The starting design was an 82-residue helical minibinder against an archaeal type II toxin-antitoxin system toxin of the RelE/ParE family.

Target: MPYEIIIPEKIQRIIDKKCDNHLKKRLYTKLLKLENAPQSYAKPLRVPLAGIWEIYFEKRWRVLFEINENEKMIIIVGFKHKDEMA

Starting design: QVSLRRAFFSLIFEVVMDEVLRRAKASGLLPLKSFEELFERLVEKFRKAYKSYVGDVSDETFERYVAEYRREFAKYRKALLQ

Predicted complex (target, then binder):
Amino acid sequence: MPYEIIIPEKIQRIIDKKCDNHLKKRLYTKLLKLENAPQSYAKPLRVPLAGIWEIYFEKRWRVLFEINENEKMIIIVGFKHKDEMA
Amino acid sequence: QVSLRRAFFSLIFEVVMDEVLRRAKASGLLPLKSFEELFERLVEKFRKAYKSYVGDVSDETFERYVAEYRREFAKYRKALLQ
């Protein structure tokens, strides 16, 4: 059963600000790969970000998300340039 | 908040709708029947394209998304006729 991927309004605004439509199409296509096996494509982050997962998007971007196994949901919690990562 | 599949549908729909309307304006106004025919062709093209990106989607979900944009298309048609 696939995960439903959720984009909170705050994250959608960040994506709209940073991405033109061509980049958004490629981003959403990449994110769809998380629906069936998110842990196969992503790496978990360490404390203090434990519980957060990360995938790369076109080298310079990082997509951060949480997995809610009870509700079978993936919630996007960050879309950051690699230079914004601590 | 919005689901990824809903956001992707909206993105694709807006891009294609803007292109269709741009072409209609550049070649002059089309008859009302022609605009309705273009919208229905767009819906069928989107059904195929959307499924190729996102996989299976229920007909109920797809028609719900289309119904939202059918109301918006009526706005564009009205604006073009003025």
């Amino acid at each position: 059963m696939p995960y439903e991927i959720i984009i909170p309004e705050k994250i959608q605004r960040i994506i709209d600000k940073k991405c033109d439509n061509h980049l958004k199409k490629r981003l959403y296509t990449k994110l769809l790969k998380l629906e069936n096996a998110p842990q196969s494509y992503a790496k978990p982050l360490r404390v203090p970000l434990a519980g957060i997962w990360e995938i790369y998007f076109e080298k310079r971007w990082r997509v951060l998300f949480e997995i809610n196994e009870n509700e079978k949901m993936i919630i996007i919690v960050g879309f950051k340039h690699k230079d914004e990562m601590a | 908040q919005v689901s990824l599949r809903r956001a992707f549908f909206s993105l694709i729909f807006e891009v294609v709708m803007d292109e269709v309307l741009r072409r209609a304006k550049a070649s002059g106004l089309l008859p009302l029947k022609s605009f309705e025919e273009l919208f229905e062709r767009l819906v069928e093209k989107f059904r195929k394209a959307y499924k190729s990106y996102v996989g299976d989607v229920s007909d109920e979900t797809f028609e719900r998304y289309v119904a939202e944009y059918r109301r918006e298309f009526a706005k564009y048609r009205k604006a073009l006729l003025q």

The binder's N-terminus ran beside a target strand, with backbone hydrogen bonds from binder Val2 to target Ile7 and from binder Leu4 to target Ile5. Along the binder's first helix, Leu4, Ala7, Phe8, Leu11 and Val15 covered the target helix spanning Asn21 to Leu32, while Arg5 formed a salt bridge with target Glu35. From the binder's second helix, Tyr53 and Val54 reached target Lys25 and Leu32, respectively.

All structures and binding outcomes here were computed, and none was measured. A script chose the binder mutations, applying each set to the working design, the best so far.

## Round 1

Q1K, L4K and L11H together ranked worse, and the variant could not be placed reliably on the target. Binder Leu4 had nestled among target Ile5, Tyr28, Leu31 and Leu32, a hydrophobic site probably ill suited to a charged lysine.

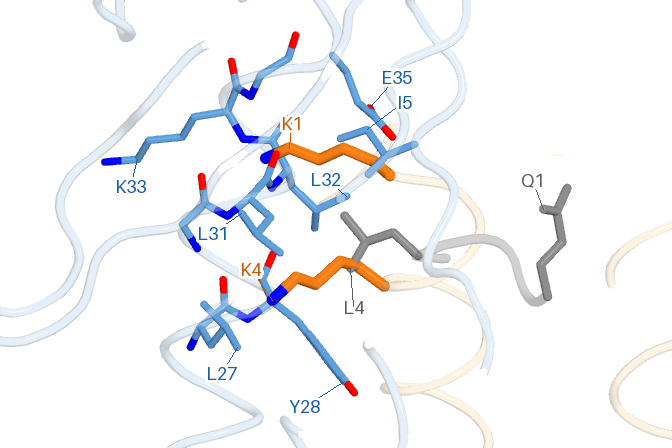
L4K and Q1K laid onto the earlier pose near target Ile5, Tyr28 and Leu32, with old side chains gray, new ones orange and target residues blue. Only one of the repeated predictions is pictured each time, with dashes for its possible hydrogen bonds; the description keeps to bonds found in a majority of the models.

## Round 2

V2I, L11A and K78E left the prediction about level and were not kept. Binder Ile2 preserved the backbone bond, and position 78 stayed off the interface. Ala11 still touched target Lys24 and Tyr28 but no longer Asn21 or Lys25. Binder Ile12 took over contact with Lys25 from Tyr53 and Leu11, perhaps offsetting the loss.

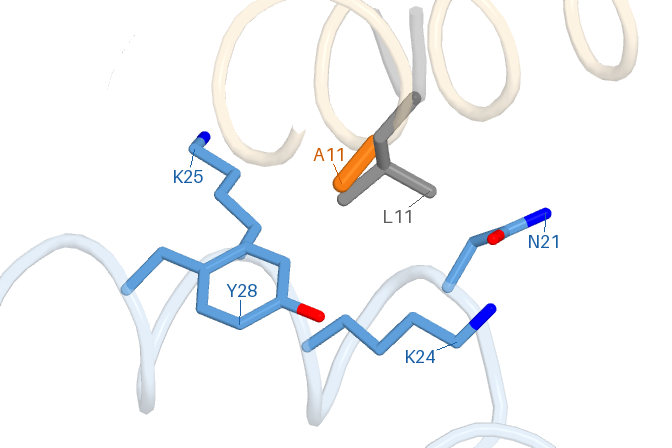
L11A beside target Asn21, Lys24, Lys25 and Tyr28.

## Round 3

With V2D, R5I and V15H, predicted affinity was lower and the binding mode uncertain. Isoleucine could not reproduce binder Arg5's salt bridge to target Glu35, and the other mutations made two hydrophobic interface residues polar. Any of these could have contributed.

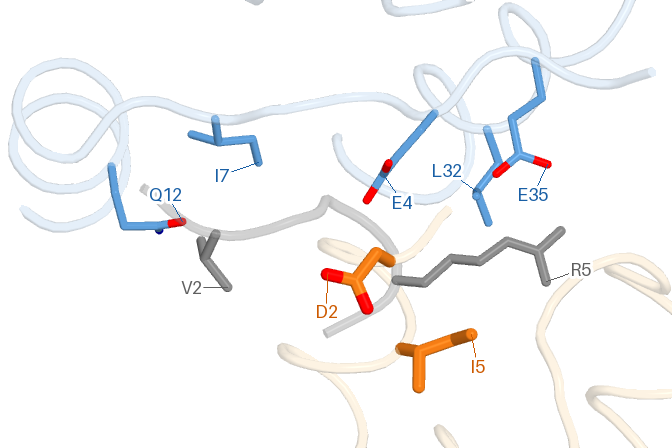
V2D and R5I laid onto the earlier pose near target Glu4, Ile7 and Glu35.

## Round 4

V2A, F8G and V54P came out behind in the prediction, without a dependable pose. Glycine removed the binder ring that had covered target Lys25, Tyr28 and Leu32. Glycine and proline also tend to destabilize helices, so the binder's fold may have suffered.

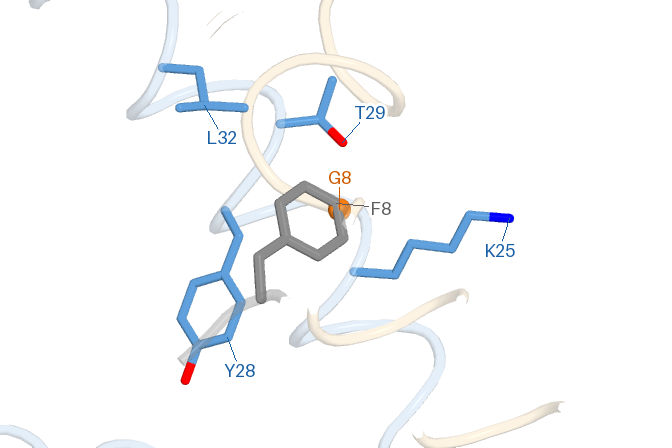
F8G laid onto the earlier pose near target Lys25, Tyr28 and Leu32.

## Round 5

S3M, L4W and R5T were predicted to impair binding, and no clear placement emerged. Tryptophan may have been too bulky for the site binder Leu4 filled, while threonine lacked the charge to pair with target Glu35.

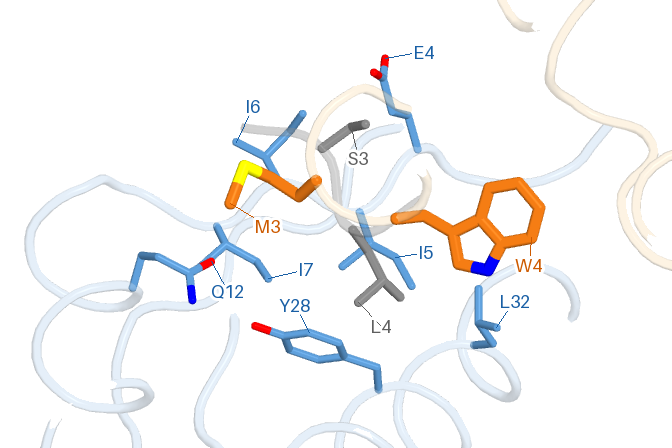
L4W and S3M laid onto the earlier pose near target Glu4, Ile5 and Tyr28.

## Round 6

R5K, I12M and E14S ranked better and were carried into the working design. Binder Lys5 kept the salt bridge to target Glu35 and added contact with Leu32, plausibly through its aliphatic stem. Binder positions 12 and 14 had no persistent target contact before or after, though indirect contributions remained possible.

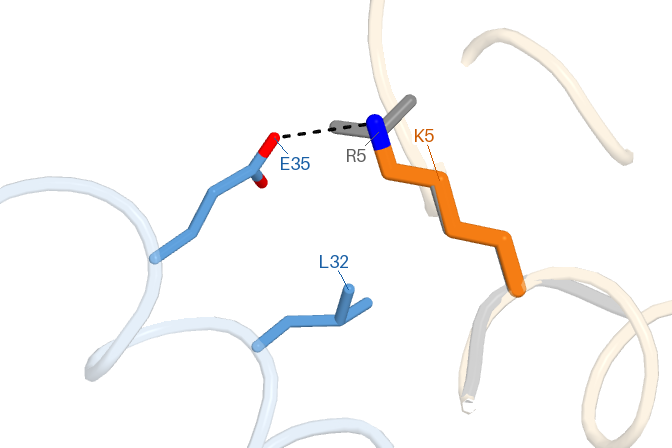
R5K beside target Leu32 and Glu35.

## Round 7

The modelled interaction got much weaker with Q1I, L4I and F8Y, and the pose became unreliable. Isoleucine branches closer to the backbone than leucine and may have fitted binder position 4 poorly. Tyrosine added a hydroxyl at binder position 8, whose ring had lain against target Tyr28 and Leu32.

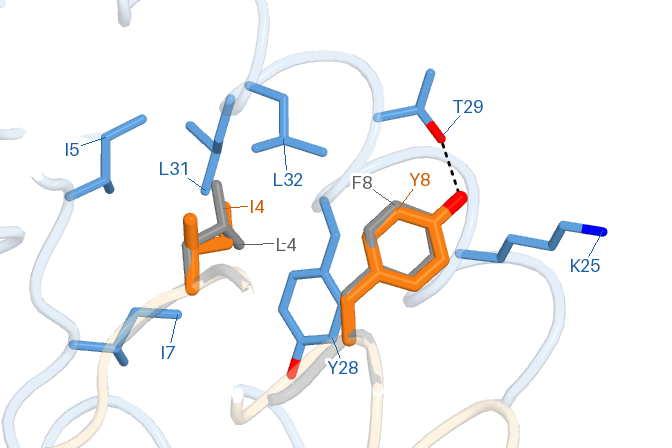
L4I and F8Y near target Ile5, Tyr28, Leu31 and Leu32.

## Round 8

Q1Y, S3E and F8W ranked far worse, again with no trustworthy pose. Tryptophan may have crowded the space binder Phe8 occupied, and a glutamate at binder position 3 could have repelled nearby target Glu4.

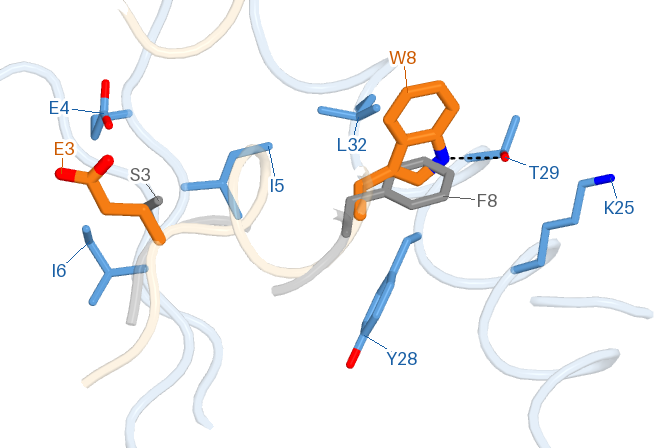
F8W and S3E near target Glu4, Lys25, Tyr28 and Leu32.

## Round 9

Predicted affinity was far lower with S3D, L4K and F8Y, and the binder's placement was unresolved. The set combined three suspected liabilities: an acid near target Glu4, a charge in binder Leu4's hydrophobic site and an enlarged ring at binder position 8.

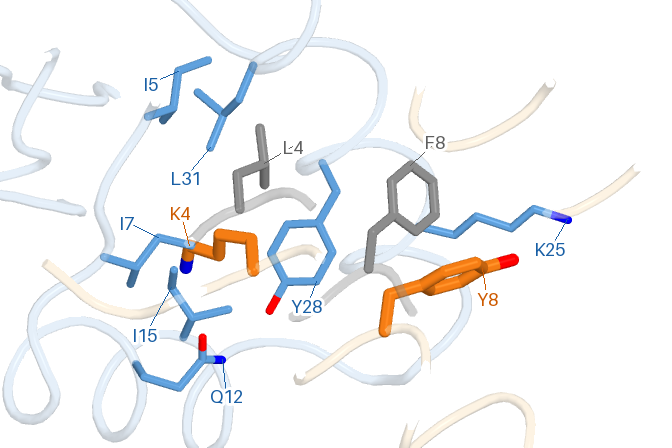
L4K and F8Y laid onto the earlier pose near target Ile5, Tyr28 and Leu31.

## Round 10

Q1I, A7Q and Y53F came out behind in the prediction. Binder Ile1 still met target Ile6, and binder Gln7 reached target Gln12 as well as Tyr28. Binder Phe53 stayed against target Lys25 but lacked the hydroxyl to hydrogen-bond to it. That loss or crowding at position 7 may have mattered, but the two were not separated.

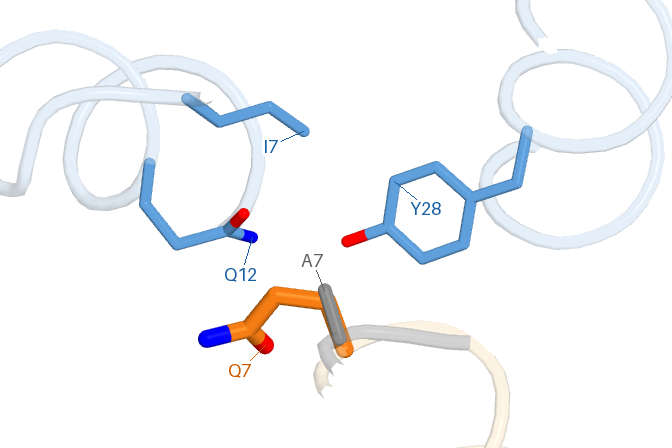
A7Q beside target Ile7, Gln12 and Tyr28.

## Round 11

Q1R, L4A and V54I were predicted to impair binding severely and yielded no credible pose. Alanine would have left much of binder Leu4's site empty. Binder Val54 had by now only grazed target Leu32, making position 4 the likelier cause.

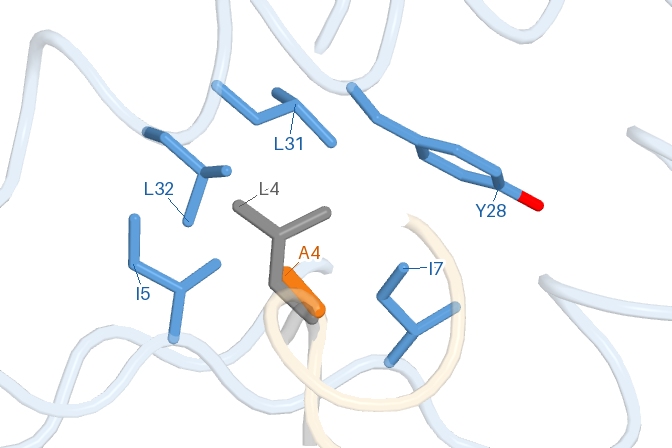
L4A among target Ile5, Tyr28, Leu31 and Leu32.

## Round 12

The variant with Q1M, K5R and F8M ranked worse. Binder Met1 touched target Pro8 as well as Ile6. Binder Arg5 kept the salt bridge but lost target Leu32, and binder Met8 held target Tyr28 and Leu32 but not Lys25. Binder Tyr53 shifted its hydrogen bonding to target Thr29 and the backbone of Lys25.

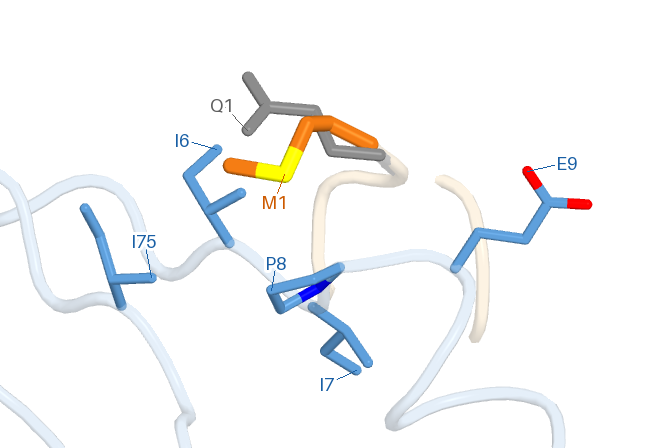
Q1M beside target Ile6, Ile7 and Pro8.

## Round 13

Q1M, F8M and R23K made little difference to predicted affinity and were not kept. Binder Met1 again reached target Pro8, binder Met8 retained only target Tyr28, and position 23 stayed clear of the target. The contrast with round 12 suggested that lysine suited binder position 5 better than arginine, although Lys5 also lost target Leu32 here and R23K was a second difference.

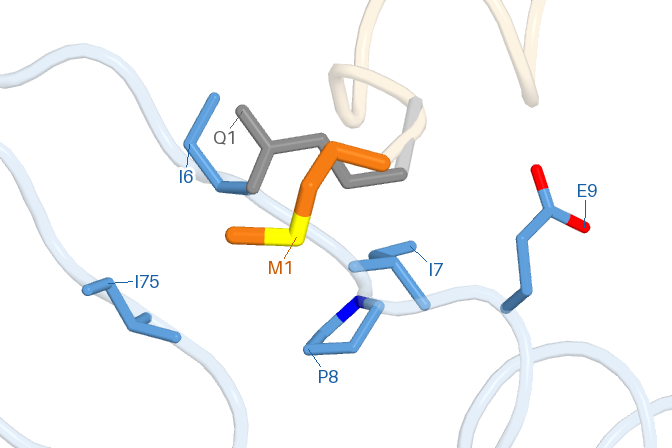
Q1M near target Ile6, Pro8 and Glu9.

## Round 14

With S3T, F8M and Y53I, the modelled interaction got stronger, and all three joined the working design. Binder Thr3 rested against target Glu4, which serine had only brushed. Binder Met8 touched target Lys25 and Tyr28 but not Leu32. Binder Ile53 gave up the hydrogen bond to target Lys25 and nearly all contact, so that bond appeared dispensable. Since F8M had brought no gain in earlier combinations, Thr3 or Ile53 may have made the difference.

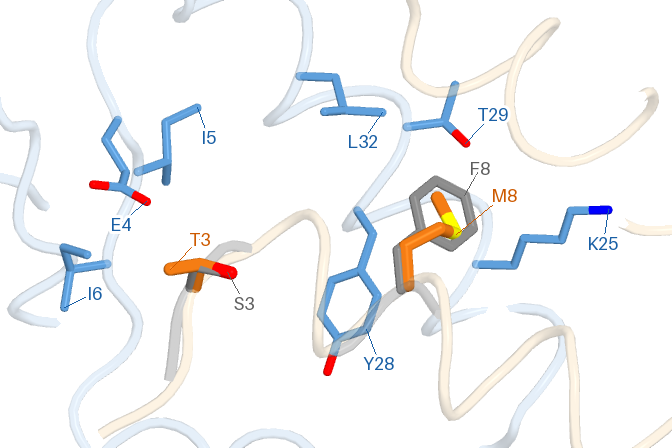
F8M and S3T near target Glu4, Lys25 and Tyr28.

## Round 15

L11A, D18E and K75R were predicted to improve binding and were carried forward. Binder Glu18, one carbon longer than aspartate, reached target Asn21 and hydrogen-bonded to it, while position 75 remained off the interface. Binder Ala11 kept target Lys24 and Tyr28 and released Asn21 and Lys25, which binder Ser14 and Met12 respectively now touched. Binder Met8 traded target Lys25 for Leu32, which binder Lys5 lost. L11A had been part of a neutral set in round 2, making Glu18 a plausible but unproven source of the gain.

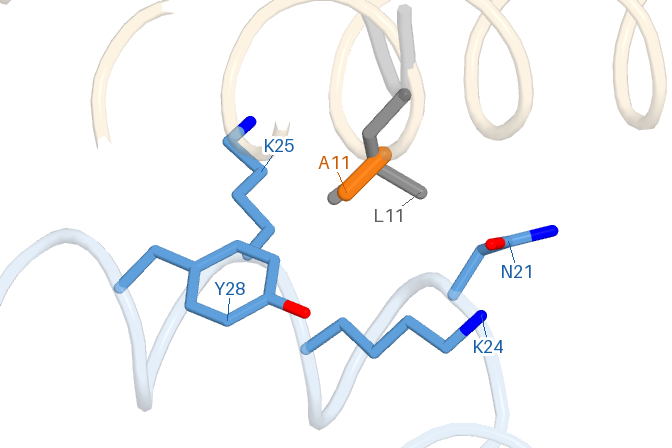
L11A against target Asn21, Lys24, Lys25 and Tyr28.

## Round 16

Q1S, V2I and R22N fell far behind in the prediction. Binder Ser1 only skimmed target Ile6 and its neighbours, where glutamine had sat firmly. Binder Ile2 kept its backbone bond and added target Gln12, and position 22 had no lasting target contact. A looser N-terminus was one possible explanation.

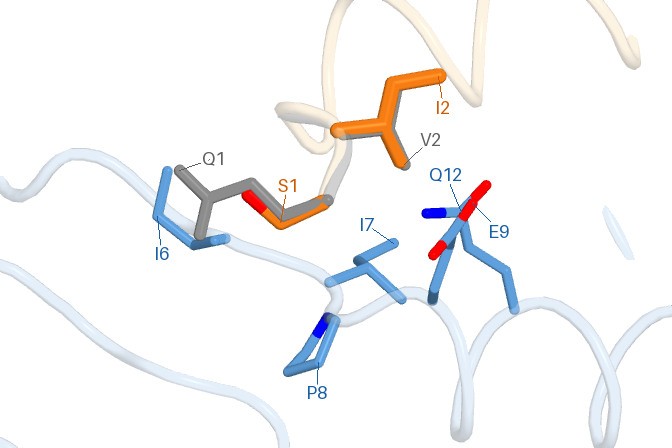
V2I and Q1S beside target Ile6, Ile7, Pro8 and Gln12.

## Round 17

Q1S, S34Q and R71E gave a much lower predicted affinity. Binder Ser1 touched target Pro8 instead of Ile6, and binder Ser14 lost target Asn21. Positions 34 and 71 lay away from the interface. This second large drop with Q1S hinted that the Ile6 contact mattered, though effects on the binder's fold were not excluded.

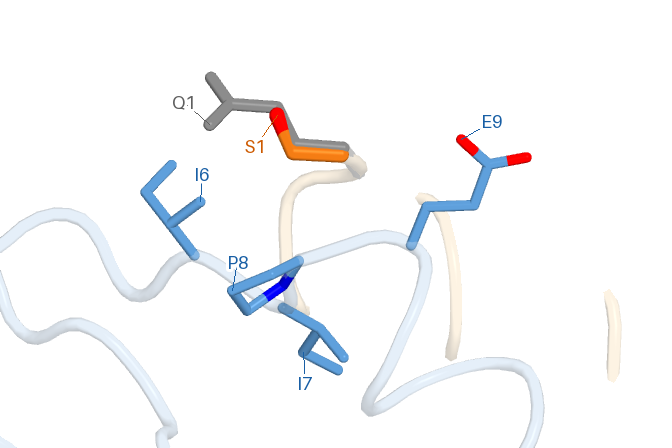
Q1S beside target Ile6 and Pro8.

## Round 18

Q1L, L4V and E18I made the modelled interaction much weaker. Binder Leu1 held target Ile6, and binder Val4 kept leucine's partners and added target Ile7, though its shorter side chain may have filled the site less well. Binder Ile18 lost target Asn21 and its hydrogen bond, and binder Ser14 also withdrew, consistent with a role for this polar contact.

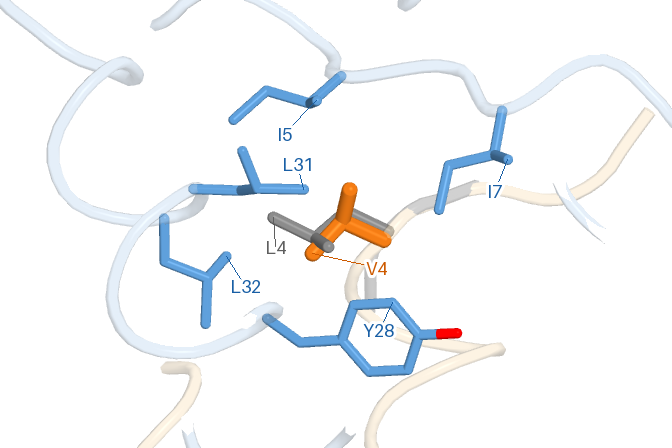
L4V among target Ile5, Ile7, Tyr28, Leu31 and Leu32.

## Round 19

Q1M, V2I and E72D ranked far worse. Binder Met1 added target Pro8, binder Ile2 added target Gln12 while keeping its backbone bond, and position 72 stayed off the interface. The contacts did not explain the drop, and Q1M and V2I had each appeared in a neutral set before.

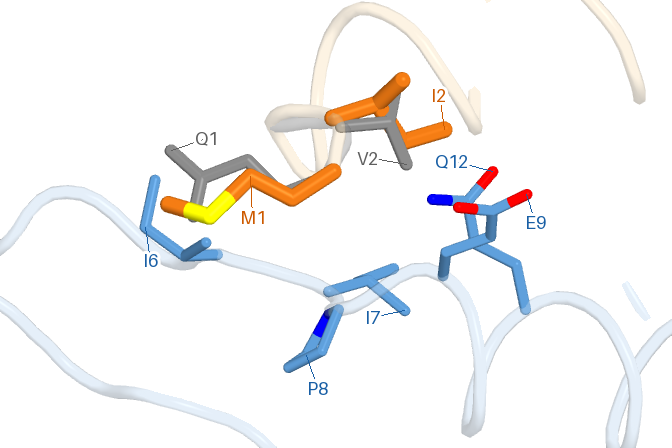
Q1M and V2I beside target Ile6, Pro8 and Gln12.

## The final design and the target's preferences

The round 15 design was the best overall, ranking far better than the start with a confidently modelled interface. It carried S3T, R5K, F8M, L11A, I12M, E14S, D18E, Y53I and K75R.

Final design: QVTLKRAMFSAMFSVVMEEVLRRAKASGLLPLKSFEELFERLVEKFRKAYKSIVGDVSDETFERYVAEYRREFARYRKALLQ

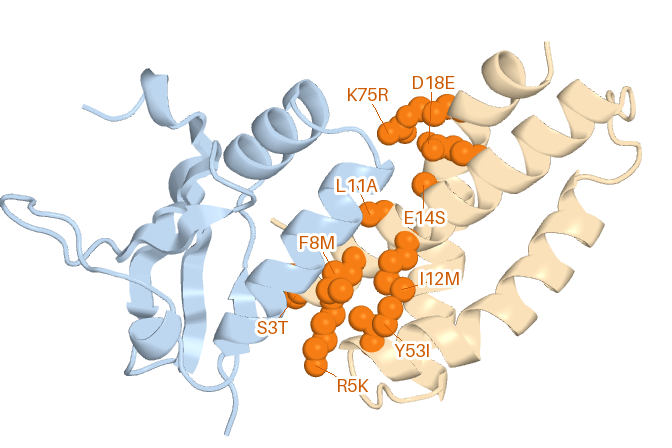
The final complex, with the target pale blue, the binder pale orange and side chains that differ from the start as orange spheres.

Because mutations always came in groups, the preferences of individual positions were inferred. The predictions favored a binder N-terminus hydrogen-bonded to the backbone of target Ile5 and Ile7, with binder Gln1, Val2 and Thr3 along that stretch. They favored leucine at binder position 4, among target Ile5, Tyr28, Leu31 and Leu32: every variant with a smaller, larger, beta-branched or charged residue there ranked worse.

Along the binder's first helix, they favored a positive charge at position 5, preferably lysine, facing target Glu35. Methionine or phenylalanine at position 8 and alanines at 7 and 11 suited target Tyr28. Further along, binder Met12 met target Lys25, while binder Ser14, Val15 and a hydrogen-bonding Glu18 gathered around target Asn21.

Besides replacing binder Leu4, the changes to avoid on these predictions were glycine or larger aromatics at position 8, acids at 2 or 3, serine at 1, and loss of the charge at 5 or the hydrogen bond at 18. Extra contacts with target Pro8 or Gln12 brought no predicted gain.